User: The target is ribosomal RNA large subunit methyltransferase H from Sulfobacillus.

Target sequence: MGKERAMARGWRMLTVGRPKDKRVTQLIDDYRQRLTPWMPVQWDSVTEIGYRSGQELETQEREGRLLLDKILPSDWVIILDIMGQSLNSVDLSAKMAHYYDQSLPVVFVVGGSLGLSARIKDRANWRWSLSPLTLPHALAQLLVMEQIYRAFSIIHHHPYHK

Starting binder: MSESESEREERREERREAVYEIVSAAFDALIFSGRKFSKEELMDLFRELADDFRDFSDDDSEDEAEEFEEEFEELAKEAVEKYFSQ

Predicted structure:
């Protein structure tokens, strides 16, 4: 996979659902668009599945299959997981720069309120933790996109990061 | 298995620090997005971001989710009030 192919295809944020409030959706998209000169990031989603009490595992597994259907064998899959590795912004930027330099087709996967299935966790190439706390999924999506932007701002020496 | 009181207090403090860090990150994301918000809009966005997120696959109770929401909104209010007091 060459660097030019990675630039043409770009990276993705793949989410279960999207925020209900359009202002939050627009904020996420604003950061996504600001990334484009450095690294195009597409925002893709699968439907968040409604469930009744006691159907959590089944619903989680169904969401996982929807996610896997959108993941290519060659994708470098990063999941958001509270049990994952926590990095400060500088270390995150170094990791993103490494993936970029390797021309990896990165996909950040953000689960819904039920979290990610074992199937998705087994697919992951890296597990990233934003917080030791489980976060609202809209907040998680905003923070993921902002953190990617912040990482690339550091890579490009843009004065955004403080 | 139960924790000692000292262990429970330490966990509460660690949780509060984690919430503070998340409020700070959310605040940065909102303020440095390039959009302008009124005080009321910013508070409303924080409430929307804190909307219910419970994860029933964990042993954690809905009380933990409610505690997060309360702490998040309280710290967000403090940050917003400080920002607009300039």
């Amino acid at each position: 996979m060459g660097k030019e192919r990675a630039m043409a295809r770009g990276w993705r944020m793949l989410t279960v659902g999207r925020p209900k409030d359009k202002r939050v959706t627009q904020l996420i998209d604003d950061y996504r668009q600001r990334l484009t000169p450095w690294m195009p990031v597409q925002w893709d989603s699968v439907t968040e599945i409604g469930y009744r009490s006691g159907q959590e595992l089944e619903t989680q597994e169904r969401e996982g299959r929807l996610l896997l259907d959108k993941i290519l064998p060659s994708d470098w899959v990063i999941i958001l997981d509270i049990m994952g590795q926590s990095l400060n912004s500088v270390d995150l930027s170094a990791k993103m720069a490494h993936y970029y330099d390797q021309s990896l087709p990165v996909v950040f996967v953000v689960g819904g309120s039920l979290g990610l299935s074992a199937r998705i966790k087994d697919r992951a190439n890296w597990r990233w933790s934003l917080s030791p706390l489980t976060l609202p999924h809209a907040l998680a999506q905003l923070l993921v996109m902002e953190q990617i932007y912040r990482a690339f701002s550091i890579i490009h020496h843009h004065p955004y990061h403080k | 298995m139960s924790e000692s009181e000292s262990e429970r207090e330490e966990r509460r403090e660690e949780r509060r620090e984690a919430v503070y860090e998340i409020v700070s990150a959310a605040f940065d994301a909102l303020i440095f997005s390039g959009r302008k918000f009124s005080k009321e809009e910013l508070m409303d966005l924080f409430r929307e971001l804190a909307d219910d997120f419970r994860d029933f696959s964990d042993d954690d109770s809905e009380d933990e989710a409610e505690e997060f929401e309360e702490e998040f909104e309280e710290l967000a209010k403090e940050a917003v009030e400080k920002y607009f007091s300039q």

Expert: All structures and outcomes here come from computational prediction, with no experimental check.

User: What does Ala26Phe/Phe53Leu/Arg54Leu do to the binder? Ala26 grazes target Leu139 and Leu143, Phe53 rests on target Leu135 and Pro136, and Arg54 has no steady partner.

Expert: This variant is expected to be a much weaker binder, with no reliable placement on the target. Phenylalanine may be too bulky at 26, though the three effects cannot be separated.

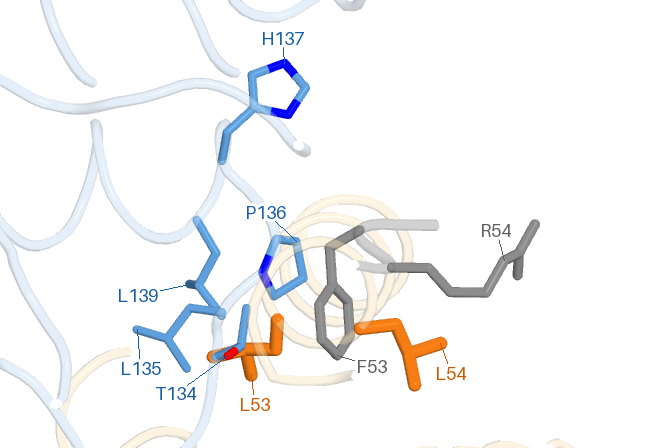
Phe53Leu/Arg54Leu overlaid on the parent pose near target Leu135 and Pro136, with old side chains gray, new ones orange and target residues blue. The close-ups each come from a single predicted structure, whose polar contacts are dashed; some don't hold up in repeat predictions, and the text doesn't count them.

User: And Asp44Glu/Leu49Asn/Ala50Ser? Asp44 forms a salt bridge with target Arg23, Leu49 meets target Val24, Leu139 and Leu142, and Ala50 brushes target Pro136.

Expert: Predicted binding is far weaker, and the model finds no convincing pose. A polar asparagine probably suits that hydrophobic patch poorly.

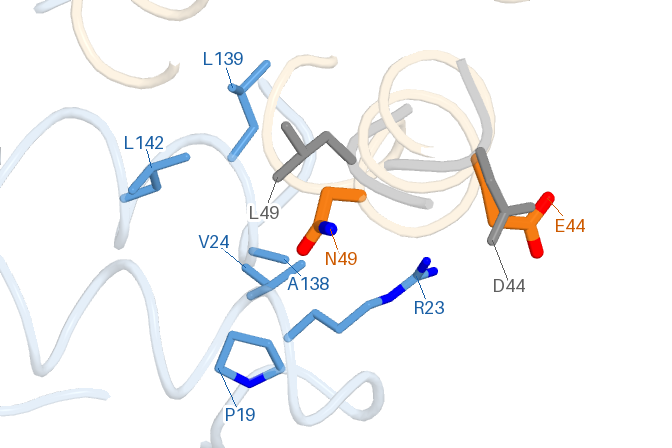
Leu49Asn/Asp44Glu overlaid on the parent pose near target Arg23, Val24 and Leu139.

User: Next is Ala18Met/Leu45Ala/Asp51Ala. Ala18 touches target Pro132 and Leu133, Leu45 lies against target Arg23, and Asp51 makes no lasting contact.

Expert: A much weaker binder is expected, without a dependable pose. Methionine might crowd the target loop, or alanine at 45 might remove useful packing.

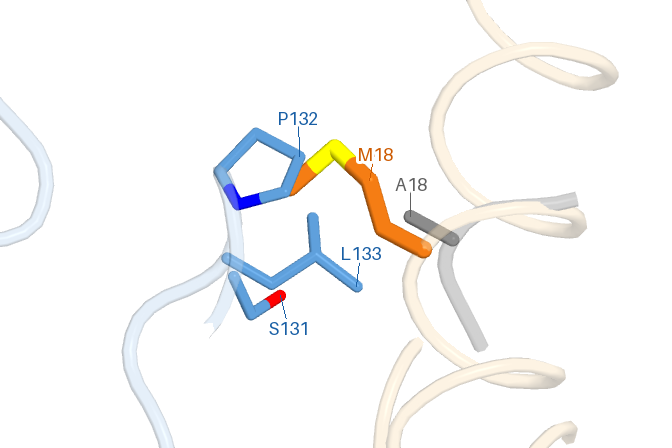
Ala18Met overlaid on the parent pose beside target Pro132 and Leu133.

User: What about Val19Arg/Ser33Asn/Glu41Lys? Val19 and Glu41 skim target Leu133 and Arg23 respectively, while Ser33 has backbone hydrogen bonds with target Tyr31 and Arg34.

Expert: The prediction is far weaker binding, with the placement uncertain. The replacements put positive charges near a leucine and an arginine and enlarge position 33; any of these could be costly.

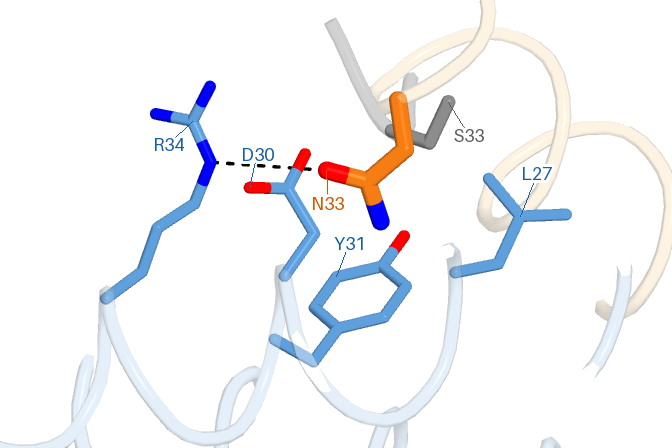
Ser33Asn beside target Tyr31 and Arg34.

User: How does Leu30Ile/Phe32Asp/Leu49Phe fare? Leu30 grazes target Leu27 and Leu142, and Phe32 contacts target Tyr31, Arg34 and Tyr160. Leu49 sits on the patch around target Val24.

Expert: It is expected to be a stronger binder and becomes the parent sequence. Phe49 covers target Val24, Ala138 and Leu139, Asp32 keeps the Arg34 and Tyr160 contacts, and Ile30 remains peripheral. Binder Ile22 and Ala26 gain packing on target Leu133 and Leu139. The aromatic ring plausibly fills the patch better, although its effect is not isolated.

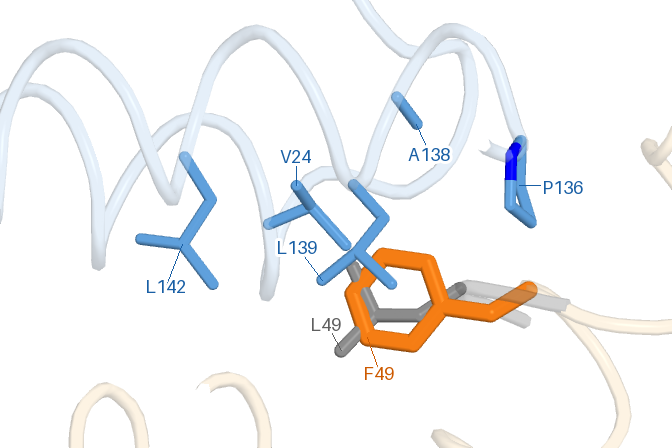
Leu49Phe among target Val24, Ala138 and Leu139.

User: Then Ile22Val/Ser33Ala/Leu45Ile? Ile22 touches target Ser131, Leu133 and Leu135, Ser33 bonds with target Tyr31 and Arg34, and Leu45 leans on target Arg23.

Expert: Predicted binding is about the same, so the parent sequence stays. Val22 retains only Leu135, and Ile45 still meets Arg23, though binder Asp44 loses its salt bridge. Ala33 keeps both backbone hydrogen bonds, suggesting that the serine hydroxyl is dispensable.

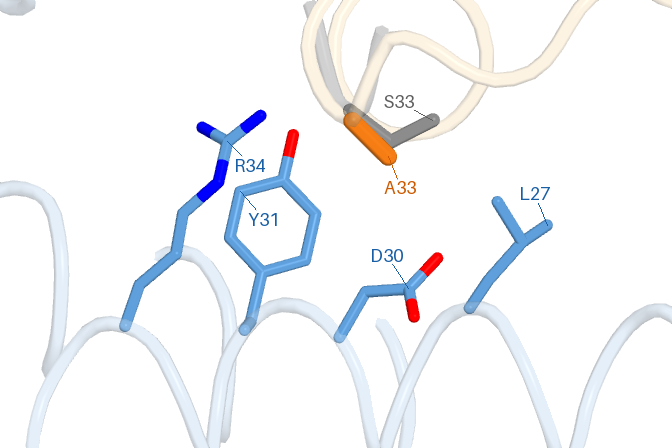
Ser33Ala next to target Tyr31 and Arg34.

User: What of Ala26Leu/Ile30Val/Phe72Glu? Ala26 and Phe72 both press on target Leu139, and Ile30 lightly touches target Leu27 and Leu142.

Expert: This should be a much weaker binder, according to a prediction that yields no trustworthy pose. Crowding at 26 and a charge against Leu139 are both plausible causes.

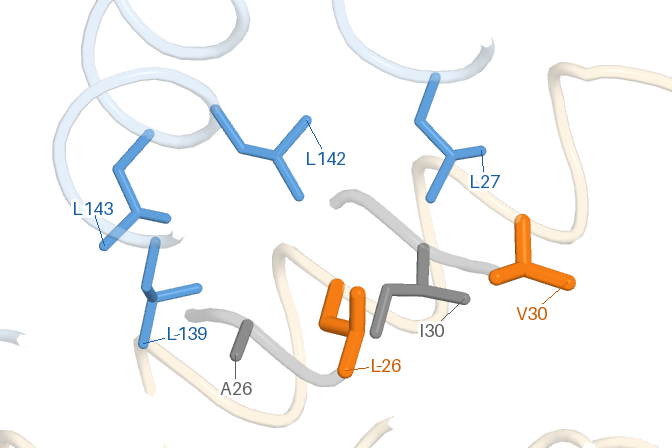
Ala26Leu/Ile30Val near target Leu27, Leu139 and Leu142.

User: And Asp32Tyr/Leu45Met/Phe49Leu? Asp32 contacts target Arg34 and Tyr160, Leu45 target Arg23, and Phe49 target Val24, Ala138 and Leu139.

Expert: A weaker binder is expected. Tyr32 adds a backbone hydrogen bond to target Tyr31 and Met45 keeps Arg23, but Leu49 holds only Leu139, which binder Ala26 no longer packs against. That is consistent with phenylalanine filling the patch better.

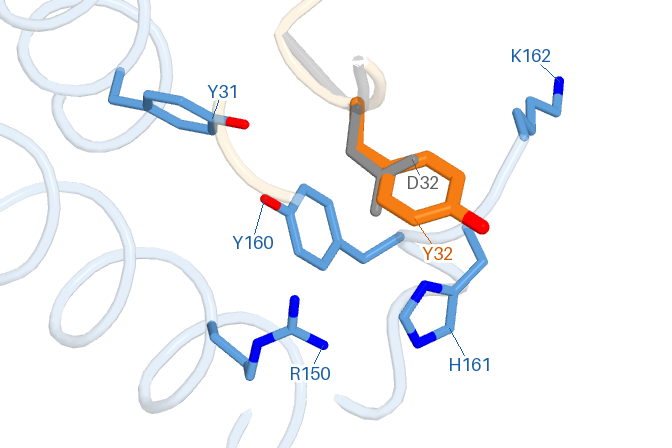
Asp32Tyr near target Tyr31 and Tyr160.

User: Next comes Ile22Val/Asp52Gly/Asp60Tyr. Ile22 meets target Ser131, Leu133 and Leu135; neither aspartate has a steady partner.

Expert: The variant is expected to be a stronger binder and is the new parent sequence. Tyr60 packs against target Thr134 and hydrogen-bonds to its backbone, Val22 keeps Leu135, and Gly52 grazes target Pro136. Binder Val19 gains target Leu133, and binder Phe56 gains Leu135 and Pro136. A firmer hold on this target loop is the likely explanation, with Tyr60 one candidate contributor.

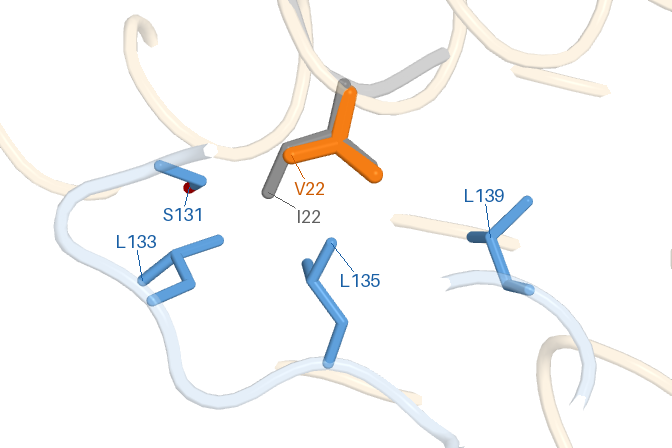
Ile22Val near target Leu133 and Leu135.

User: What happens with Ala26Trp/Asp32Leu/Arg35Leu? Ala26 touches target Leu139 and Asp32 target Tyr160. Arg35 lies along target Gln26 and Leu27 and forms a salt bridge with target Asp30.

Expert: Binding is predicted to be much weaker. Leu32 reaches more residues, including target Tyr149, but Leu35 loses the salt bridge and Trp26 shifts to target Leu142. Neighbouring binder Ala25, Ala29 and Ser33 lose contacts, suggesting that tryptophan unsettles the first helix.

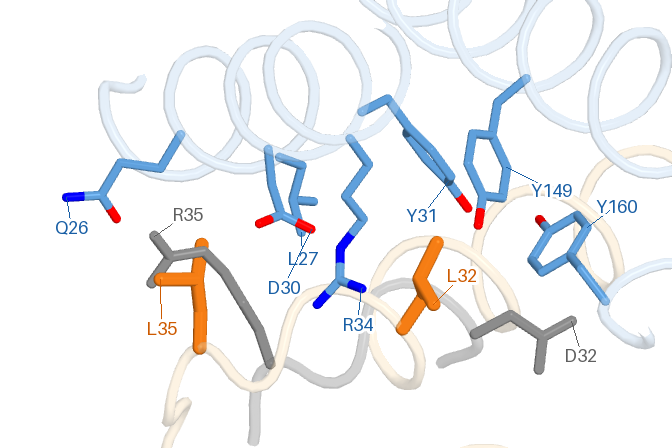
Asp32Leu/Arg35Leu near target Asp30, Tyr31 and Arg34.

User: How about Val22Ile/Phe49Met/Phe56Met? Val22 rests on target Leu135, Phe49 on the patch around target Val24, and Phe56 on target Thr134, Leu135 and Pro136.

Expert: This is expected to be a weaker binder. Ile22 adds contacts and Met56 keeps all its partners, but Met49 only skims the patch, and binder Asp59 loses a hydrogen bond to Thr134. Looser packing at 49 may be responsible.

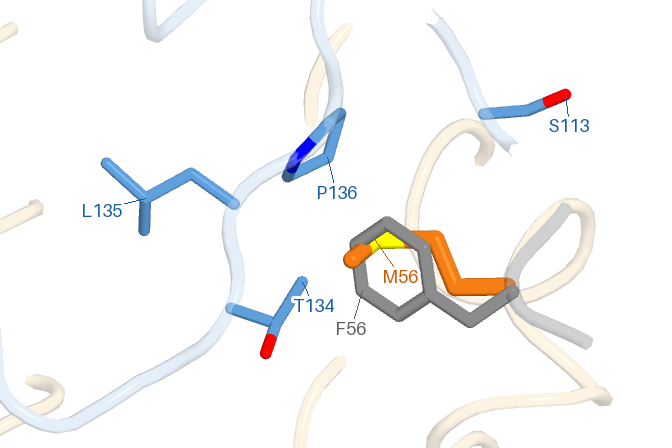
Phe56Met against target Thr134, Leu135 and Pro136.

User: And Val22Asn/Ser57Asp/Tyr60Ser? Val22 touches target Leu135, Ser57 brushes target Tyr51 and Glu56, and Tyr60 holds target Thr134.

Expert: Weaker binding is predicted. Asn22 gains a hydrogen bond to target Ser131, but Ser60 has no steady contact and Asp57 sits near the like-charged Glu56. Binder Asp59 also releases Thr134. Both the lost loop contacts and repulsion could matter.

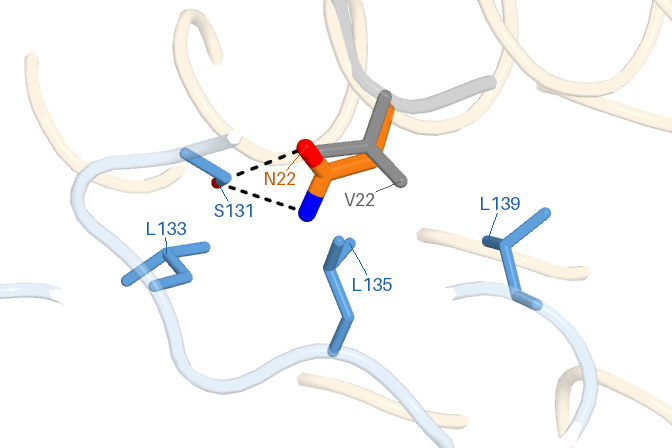
Val22Asn near target Ser131 and Leu135.

User: What about Ala26Gln/Ser33Phe/Arg35Asp? Ala26 meets target Leu139, Ser33 bonds with target Tyr31 and Arg34, and Arg35 pairs with target Asp30.

Expert: A far weaker binder is expected, and no pose is convincing. Two small residues grow while a salt bridge gives way to potential repulsion, so several causes are possible.

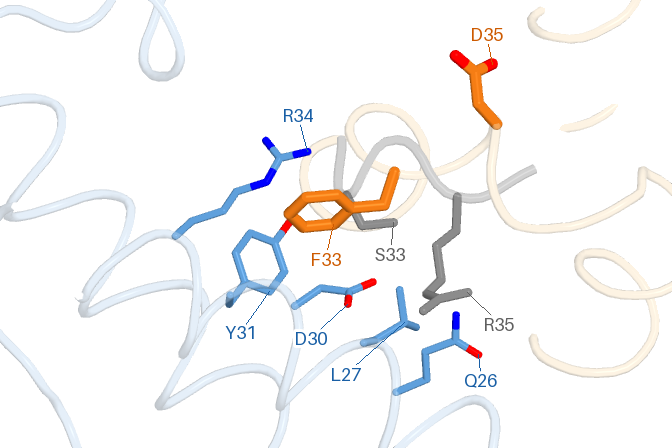
Ser33Phe/Arg35Asp near target Asp30, Tyr31 and Arg34.

User: Then Phe37Arg/Glu48Ala/Phe72Tyr? Phe37 covers target Arg23 and Leu27, Glu48 is near the like-charged target Asp21, and Phe72 touches target Leu139.

Expert: The model predicts much weaker binding. Ala48 removes the charge conflict and packs on Asp21, but Arg37 hardly reaches Leu27 and Tyr72 loses steady contact. The lost hydrophobic packing probably outweighs any electrostatic relief.

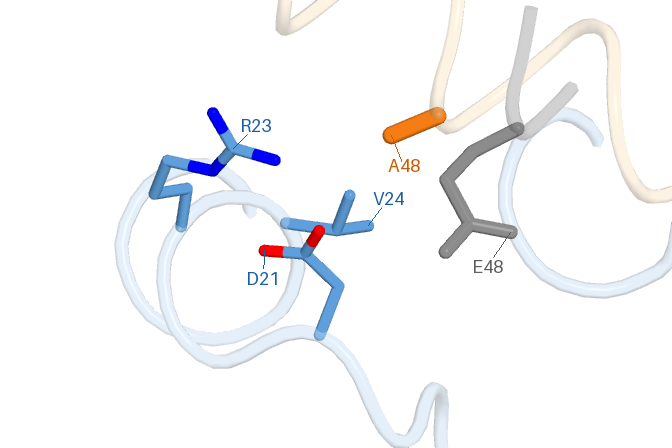
Glu48Ala beside target Asp21.

User: What does Val22Ile/Ala25Phe/Phe53Leu do? Val22, Ala25 and Phe53 rest on target Leu135, Leu143 and Pro136 respectively.

Expert: It is expected to be a weaker binder. Ile22 adds target Ser131 and Leu133, Phe25 adds target Leu130 and Gln147, and Leu53 keeps Pro136, while binder Val19 loses Leu133. These mostly richer contacts do not explain the decline.

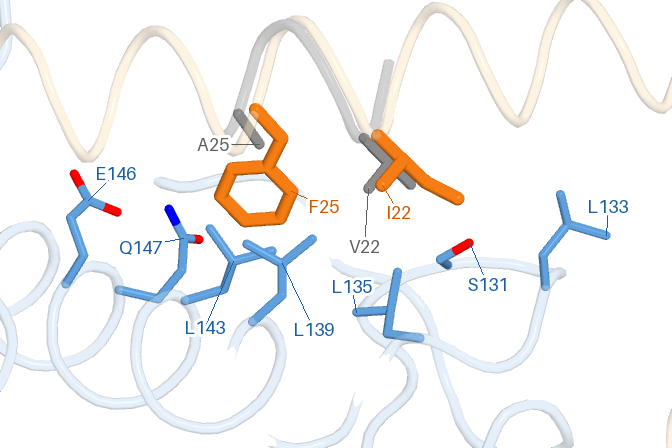
Val22Ile/Ala25Phe near target Leu133, Leu135 and Leu143.

User: And Ser6Glu/Phe56Val/Glu69Ala? Only Phe56 has steady partners: target Thr134, Leu135 and Pro136.

Expert: Predicted binding is essentially unchanged, and the parent sequence stays. Val56 touches only Thr134, and the other two positions still make no lasting contact. The ring at 56 appears nonessential.

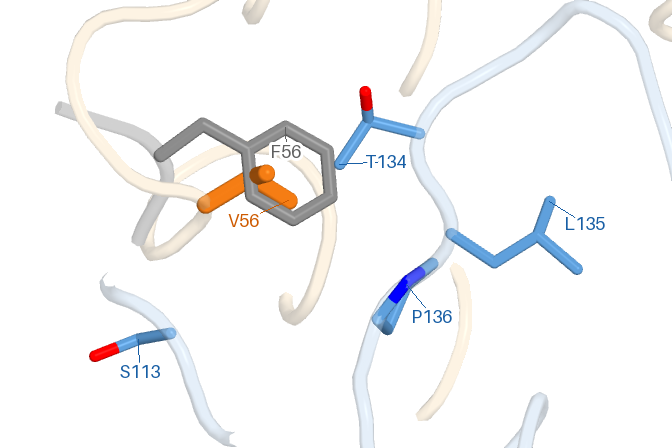
Phe56Val beside target Thr134, Leu135 and Pro136.

User: Which design is best overall, and what does this target want?

Expert: The best combines Leu30Ile/Phe32Asp/Leu49Phe with Ile22Val/Asp52Gly/Asp60Tyr. It is expected to be a much stronger binder than the start, and its interface is modelled with confidence.

Final binder: MSESESEREERREERREAVYEVVSAAFDAIIDSGRKFSKEELMDLFREFADGFRDFSDDYSEDEAEEFEEEFEELAKEAVEKYFSQ

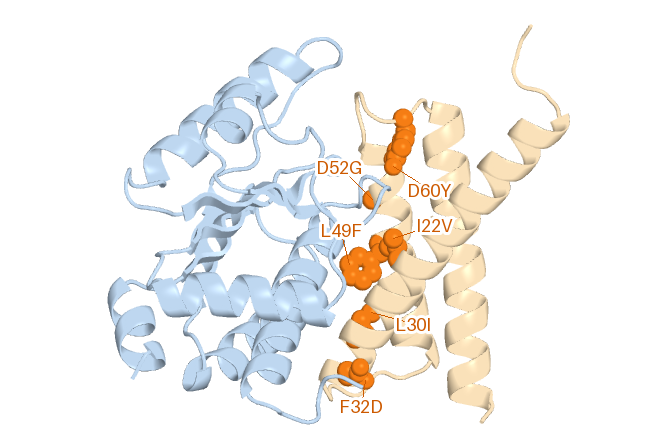
The final complex, with the target pale blue, the binder pale orange and side chains changed from the start as orange spheres.

The predictions favor hydrophobic cover around target Val24, Ala138 and Leu139, using binder Phe49 and Phe72, with Phe37 on target Leu27. Along the first helix they favor compact side chains: valine at 22, alanine at 25 and 26, and serine or alanine at 33, where the backbone makes the hydrogen bonds. At the edges, they favor binder Arg35 paired with target Asp30 and binder Tyr60 against target Thr134, while position 56 accepts valine.

They argue against enlarging binder positions 26 or 33, putting polar groups at 49 or 72, and placing acids near target Asp30 or Glu56. Because replacements always come in groups, these preferences are inferences, and extra contacts alone do not ensure stronger predicted binding.